# Fitting a minibinder to human MGME1

The surface this binder covers combines helices, strands and loops, with hydrophobic side chains lying among polar and positively charged ones. It belongs to MGME1, mitochondrial genome maintenance exonuclease 1.

Target sequence: VPQNWFPIFNPERSDKPNASDPSVPLKIPLQRNVIPSVTRVLQQTMTKQQVFLLERWKQRMILELGEDGFKEYTSNVFLQGKRFHEALESILSPQETLKERDENLLKSGYIESVQHILKDVSGVRALESAVQHETLNYIGLLDCVAEYQGKLCVIDWKTSEKPKPFIQSTFDNPLQVVAYMGAMNHDTNYSFQVQCGLIVVAYKDGSPAHPHFMDAELCSQYWTKWLLRLEEYTEKKKNQ

Starting minibinder, 86 residues: SPLEELLKEIEYLLKAVEWLLKYAEELYKRGDPELALYLARMALDFAEEAARLAEETGNPELIRRAKELIERAKELIEEIERALKK

Predicted structure:
């Protein structure tokens, strides 16, 4: 049980955005800060087992590809992920500047993979937008807030080339979503809250993406785990 | 010693597999079979690696534990795959 428990939801906020909200999704800029990001907290609190599995995976990849081949592979994975998020932001933006969209960016296997998910996404409220939890002192950059099948969600888009992604991303995806959600729900830049999450895993070969819906109860359970990770991070930093 | 390091590596792998399977079972029970299947397949891969390493040691207890986890992972994968085909 975390010593510094804090609620994920804000009872003073509506879960229904104002009907008069602007038609342009929020994009709060990420500001340089001394407080930790969600991803840094998660990376710095990996268990010894997670670190060991990651190192074994790296060693196997280096054996197969060589050291230079592994570096090239990881650089390409990172670049493909960045391009995927850029394409999704462009697709989900309602602005008339869509003519600047690169058609080659839109023809990736990852974009094909999510098409059936995107048909169920509407009411986009935020894209690539910063969140800050002023009380718990952490920041993040969420991918998307939108309705999925009628439920307002924090949506997180993930890429996977194969069924064996990095162990870190597998275990921590729900924690990342709820950390963003909790920060958004208590961030003064936002006037509404979100109680559901969605993790979408897209595939390089265009195979149908897998959505993982998280209702409010599941989000609350993962929120407790996130608070423990944040507590562990804070304690580790004090002992340095 | 190189043998002591290998034994430690195997023990860490076995514990990680147990952890992965526990979470996969929990996710499956909660109605997220796609993520559960993904974790179960990862667990199987690591259990098979642990078994290969354990064979190098000749340690019958480590070999037994690794093979038990392989079977547990395979059973979970089959159960989830059957559920997903419905």

All structures, and all verdicts on whether a change helps, harms or preserves binding, are computed rather than measured. Each candidate makes replacements in the baseline, the best binder so far. Initially that is the starting design, which the model cannot place reliably on the target.

## 1. p.Ala16Ser

What happens when Ala16, in binder helix 1 and without a dependable target contact, gains a hydroxyl?

Prediction: The candidate scores as poorly as the baseline and is dropped. Its placement remains uncertain.

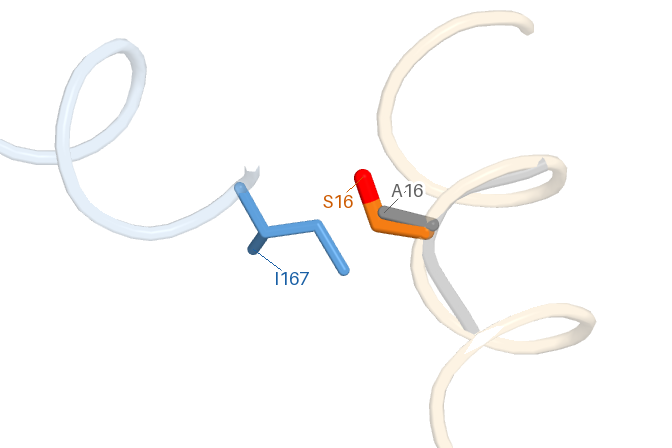
p.Ala16Ser with target Ile167, the old binder overlaid on the new pose (old side chain gray, new orange, target residues blue). Throughout, dashed lines are the polar contacts of just the one model drawn; the text goes by what most predictions agree on, which may be fewer bonds.

## 2. p.Tyr23Leu + p.Arg30Lys

Neither helix 1 residue has an established partner. Does it matter if one loses its aromatic ring and the other carries its positive charge as lysine?

Prediction: Binding is no more likely, by the model. No trustworthy interface emerges, and the baseline stays.

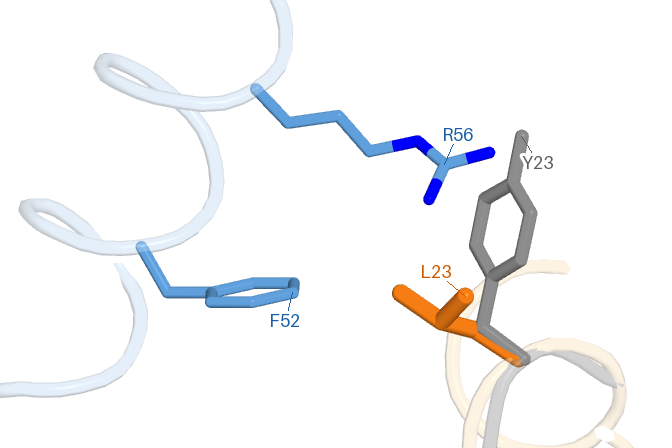
p.Tyr23Leu with target Phe52 and Arg56, the old binder overlaid on the new pose.

## 3. p.Glu49Asp

What comes of shortening Glu49, an acid in binder helix 2 whose contacts are unresolved?

Prediction: Expected binding remains just as poor. The binder still lacks a settled position, and the replacement is set aside.

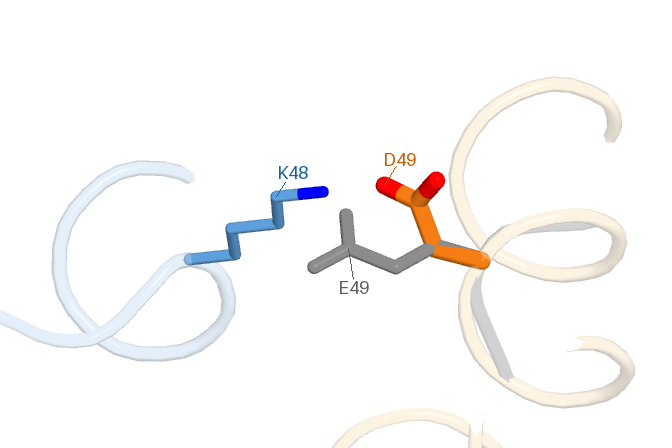
p.Glu49Asp with target Lys48, the old binder overlaid on the new pose.

## 4. p.Glu9Leu + p.Ala16Ser + p.Leu35Tyr

How does the binder respond to changes in both helices, at positions with no reliable contacts?

Prediction: It scores level with the weak baseline, which stands. The docking is too doubtful to interpret.

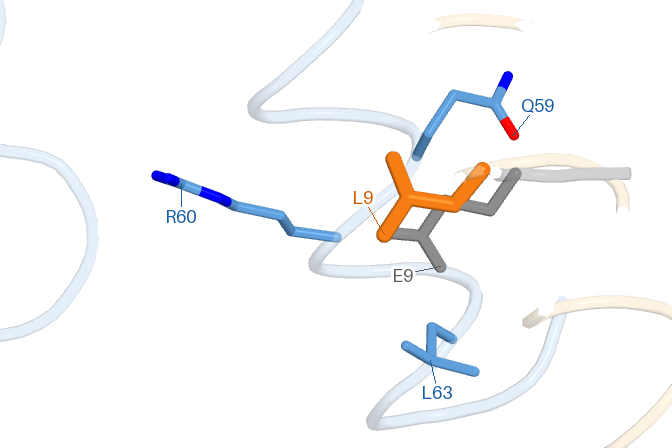
p.Glu9Leu with target Gln59, Arg60 and Leu63, the old binder overlaid on the new pose.

## 5. p.Arg30Met

Arg30, at the end of binder helix 1, has no defined partner. What does uncharged methionine do there?

Prediction: This candidate scores far above the baseline and takes its place. Met30 rests against target Gln221, Tyr222 and Lys225, and its backbone hydrogen-bonds to that glutamine. Methionine plausibly suits the ring and the hydrocarbon portions of these side chains, whereas arginine could repel the lysine. That would also fit candidate 2, which retains a positive charge here.

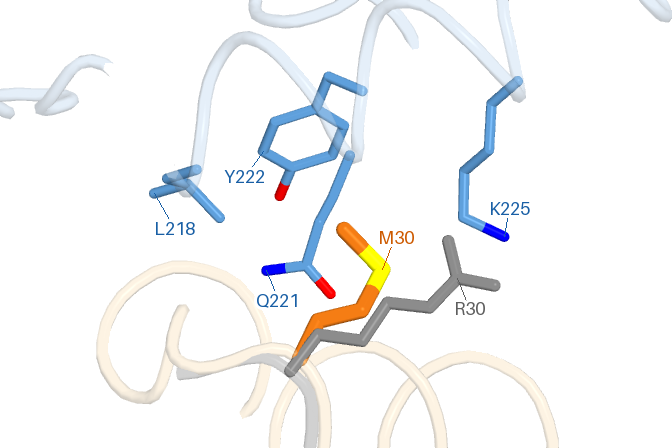
p.Arg30Met with target Leu218, Gln221, Tyr222 and Lys225, the old binder overlaid on the new pose.

## 6. p.Glu49Asp

With Met30 in place, binder Glu49 forms salt bridges to target Arg56 and Arg60. How does a shorter acid compare?

Prediction: The modelled interaction is about as strong, so Glu49 stays. Asp49 bridges only to target Arg56, while packing elsewhere shows both gains and losses. Keeping a negative charge here may be sufficient.

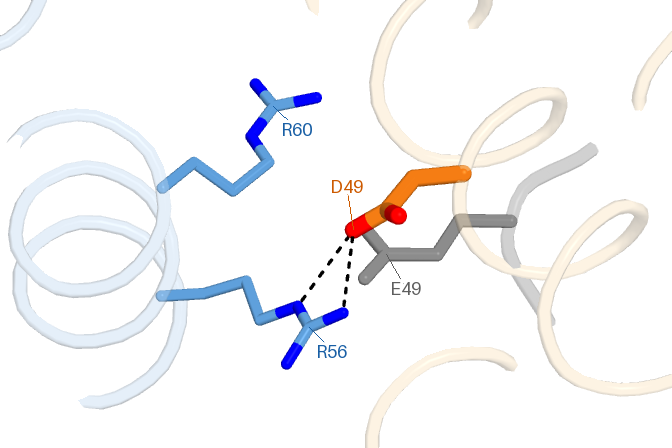
p.Glu49Asp with target Arg56 and Arg60.

## 7. p.Tyr38Trp

Tyr38, in binder helix 2, touches target Pro165 and Thr170 and hydrogen-bonds to the proline's backbone. What does a larger ring system change?

Prediction: Predicted binding hardly moves, and the baseline holds. Trp38 hydrogen-bonds to the target backbone at Lys164 and meets target Pro165, Phe166, Ser169 and Phe171. The broader contact may simply exchange one adequate arrangement for another.

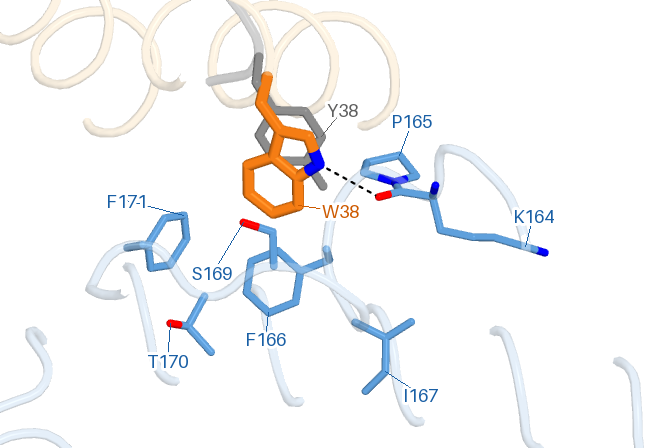
p.Tyr38Trp with target Lys164, Pro165, Phe166, Ser169, Thr170 and Phe171.

## 8. p.Tyr38Phe

What if binder Tyr38 instead loses its hydroxyl, the likely donor to the backbone of target Pro165?

Prediction: The candidate scores about even with the baseline and is not adopted. Phe38 lies against target Pro165, Phe166 and Ile167 without the hydrogen bond, suggesting that this bond is dispensable.

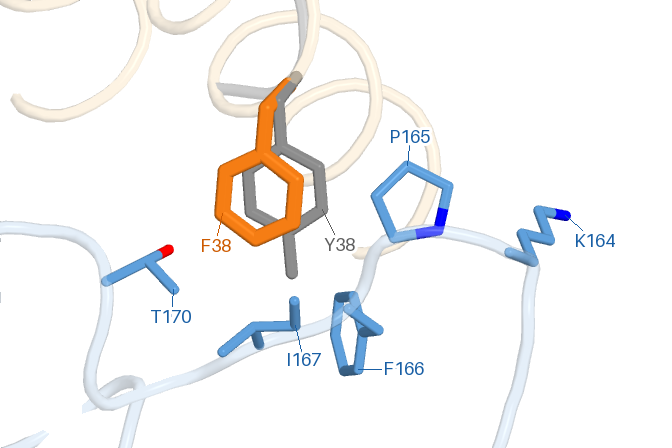
p.Tyr38Phe with target Pro165, Phe166, Ile167 and Thr170.

## 9. p.Glu9Leu + p.Leu39Met

Binder Glu9 forms a salt bridge with target Arg56, while Leu39 in binder helix 2 touches target Phe171. What follows from removing the acid and introducing a flexible methionine?

Prediction: Expected binding is essentially unchanged, and neither replacement is kept. Leu9 contacts target Phe52 and Arg56, and Met39 still meets target Phe171. Hydrophobic packing may offset the lost salt bridge.

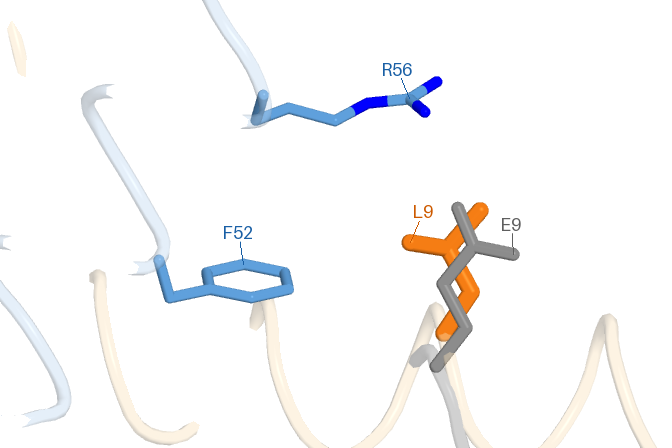
p.Glu9Leu with target Phe52 and Arg56.

## 10. p.Tyr12Glu + p.Glu34Trp + p.Glu49Asp

In binder helix 1, Tyr12 touches target Phe52. In helix 2, Glu34 hydrogen-bonds to target His210, and Glu49 pairs with target Arg56 and Arg60. How does replacing all three turn out?

Prediction: The candidate is predicted to bind better and becomes the baseline. Glu12 still touches target Phe52, Trp34 lies against target His210, and Asp49 retains both salt bridges. Binder Asp32 gains contact with target His212, although binder Arg52 approaches the like charge of target Arg60. Aromatic packing against histidine could help, and p.Glu49Asp alone is neutral in candidate 6, but the gain cannot be assigned to one replacement.

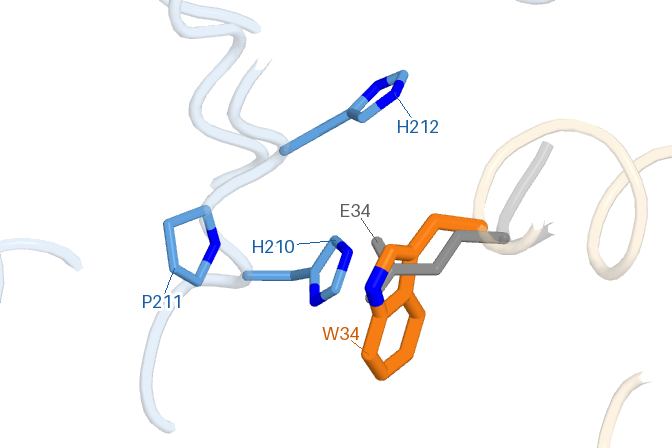
p.Glu34Trp with target His210, Pro211 and His212.

## 11. p.Glu9Leu + p.Ala16Ser

Binder Glu9 now touches target Phe52, and binder Ala16 sits against target Gln49 and Leu53. What if the first becomes hydrophobic and the second polar?

Prediction: By the model, binding is about equally likely, so the baseline remains. Both new residues keep the old partners, with Leu9 adding target Arg56 and Ser16 adding target Phe52. These extra contacts apparently contribute little overall.

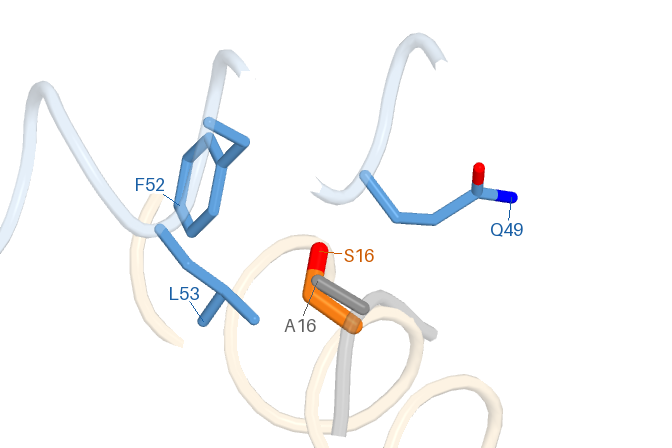
p.Ala16Ser with target Gln49, Phe52 and Leu53.

## 12. p.Glu12Thr + p.Tyr38Trp

Binder Glu12 meets target Phe52, while binder Tyr38 meets target Pro165 and Thr170. How do threonine and tryptophan fare in their places?

Prediction: The pair leaves the modelled interaction much the same and is not carried forward. Thr12 keeps the phenylalanine contact, and Trp38 spreads along target Pro163 to Phe166. Both positions seem tolerant of the side chains tried.

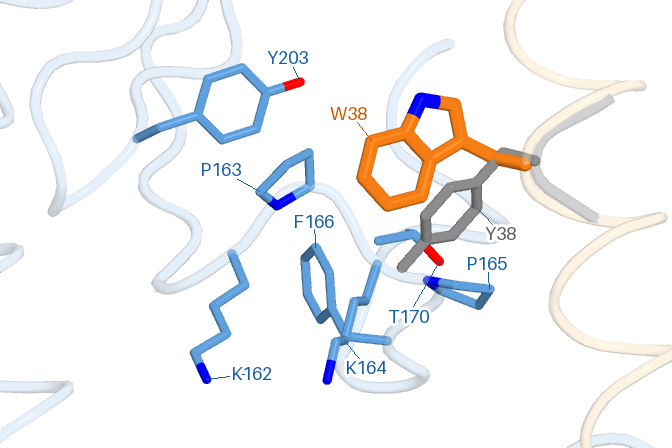
p.Tyr38Trp with target Lys162 to Phe166, Thr170 and Tyr203.

## 13. p.Ala16Ser + p.Leu35Tyr

Binder Ala16 contacts target Gln49 and Leu53, and Leu35 in binder helix 2 contacts target Pro174. What do hydroxyl-bearing side chains do at both sites?

Prediction: The candidate scores slightly above the baseline and succeeds it. Ser16 keeps alanine's partners. Tyr35 lies against target Asn173 and Pro174 and hydrogen-bonds to the backbone of target Thr170, while binder Trp19 and Leu39 lose touch with target Phe171. The new bond may explain the small gain, though neither replacement is tested alone. Both appear without benefit in candidate 4, so they may need an already positioned binder.

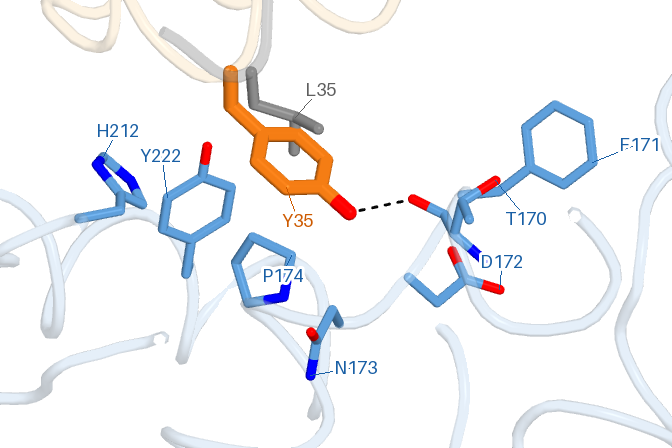
p.Leu35Tyr with target Thr170 to Pro174, His212 and Tyr222.

## 14. p.Ser16Met + p.Tyr35Leu + p.Phe46Gln

Binder Ser16 touches target Gln49 and Leu53, and binder Tyr35 engages target Thr170, Asn173 and Pro174. Phe46, in binder helix 2, sits among target Leu53, Arg56, Trp57 and Ile167. What results from enlarging the first, reverting the second and making the third polar?

Prediction: The modelled interaction gets far weaker, and the baseline is retained. Met16 touches target Phe52 and Leu53, and Leu35 keeps only target Pro174. Gln46 touches target Leu53 and hydrogen-bonds to target Arg56, but no longer reaches target Trp57 or Ile167. Binder Asp45 also loses its salt bridge to target Arg60. Removing a ring from a hydrophobic patch is a plausible cause, especially since earlier baselines tolerate Leu35, but crowding by Met16 cannot be excluded.

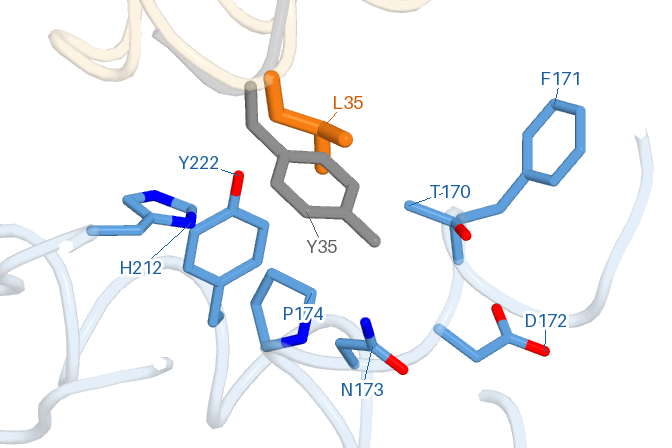
p.Tyr35Leu with target Thr170 to Pro174, His212 and Tyr222.

## What does this target want from a binder?

The best design is candidate 13, carrying p.Tyr12Glu + p.Ala16Ser + p.Arg30Met + p.Glu34Trp + p.Leu35Tyr + p.Glu49Asp. It is predicted to bind far better than the start, with a confidently modelled interface.

Final sequence: SPLEELLKEIEELLKSVEWLLKYAEELYKMGDPWYALYLARMALDFAEDAARLAEETGNPELIRRAKELIERAKELIEEIERALKK

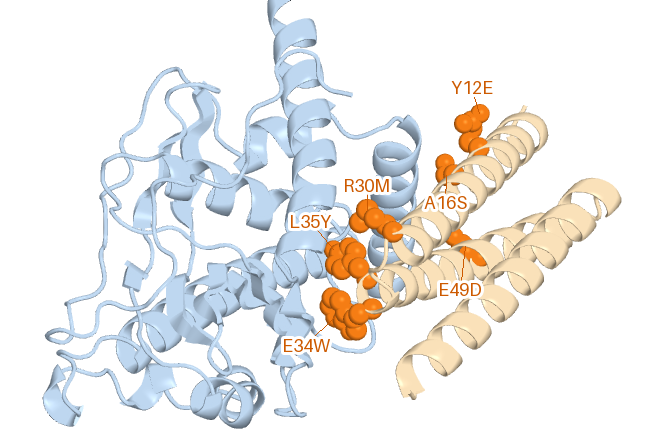
The final complex, with the target pale blue, the binder pale orange and side chains that differ from the start as orange spheres.

Most clearly, the predictions favor uncharged methionine at binder position 30, against target Gln221, Tyr222 and Lys225. With less certainty, because the evidence comes from combined replacements, they favor aromatics along binder helix 2: Trp34 against target Val201, His210 and His212; Tyr35 bonded to the backbone of target Thr170; and Phe46 among target Leu53, Trp57 and Ile167.

Acids at binder positions 45 and 49 complement target Arg56 and Arg60, with either aspartate or glutamate serving at 49. Binder position 16 accommodates a small residue, position 38 accepts each aromatic tried, and positions 9 and 12 appear permissive. The predictions argue against a positive charge at position 30, and against combining a bulkier residue at 16 with loss of the rings at 35 and 46.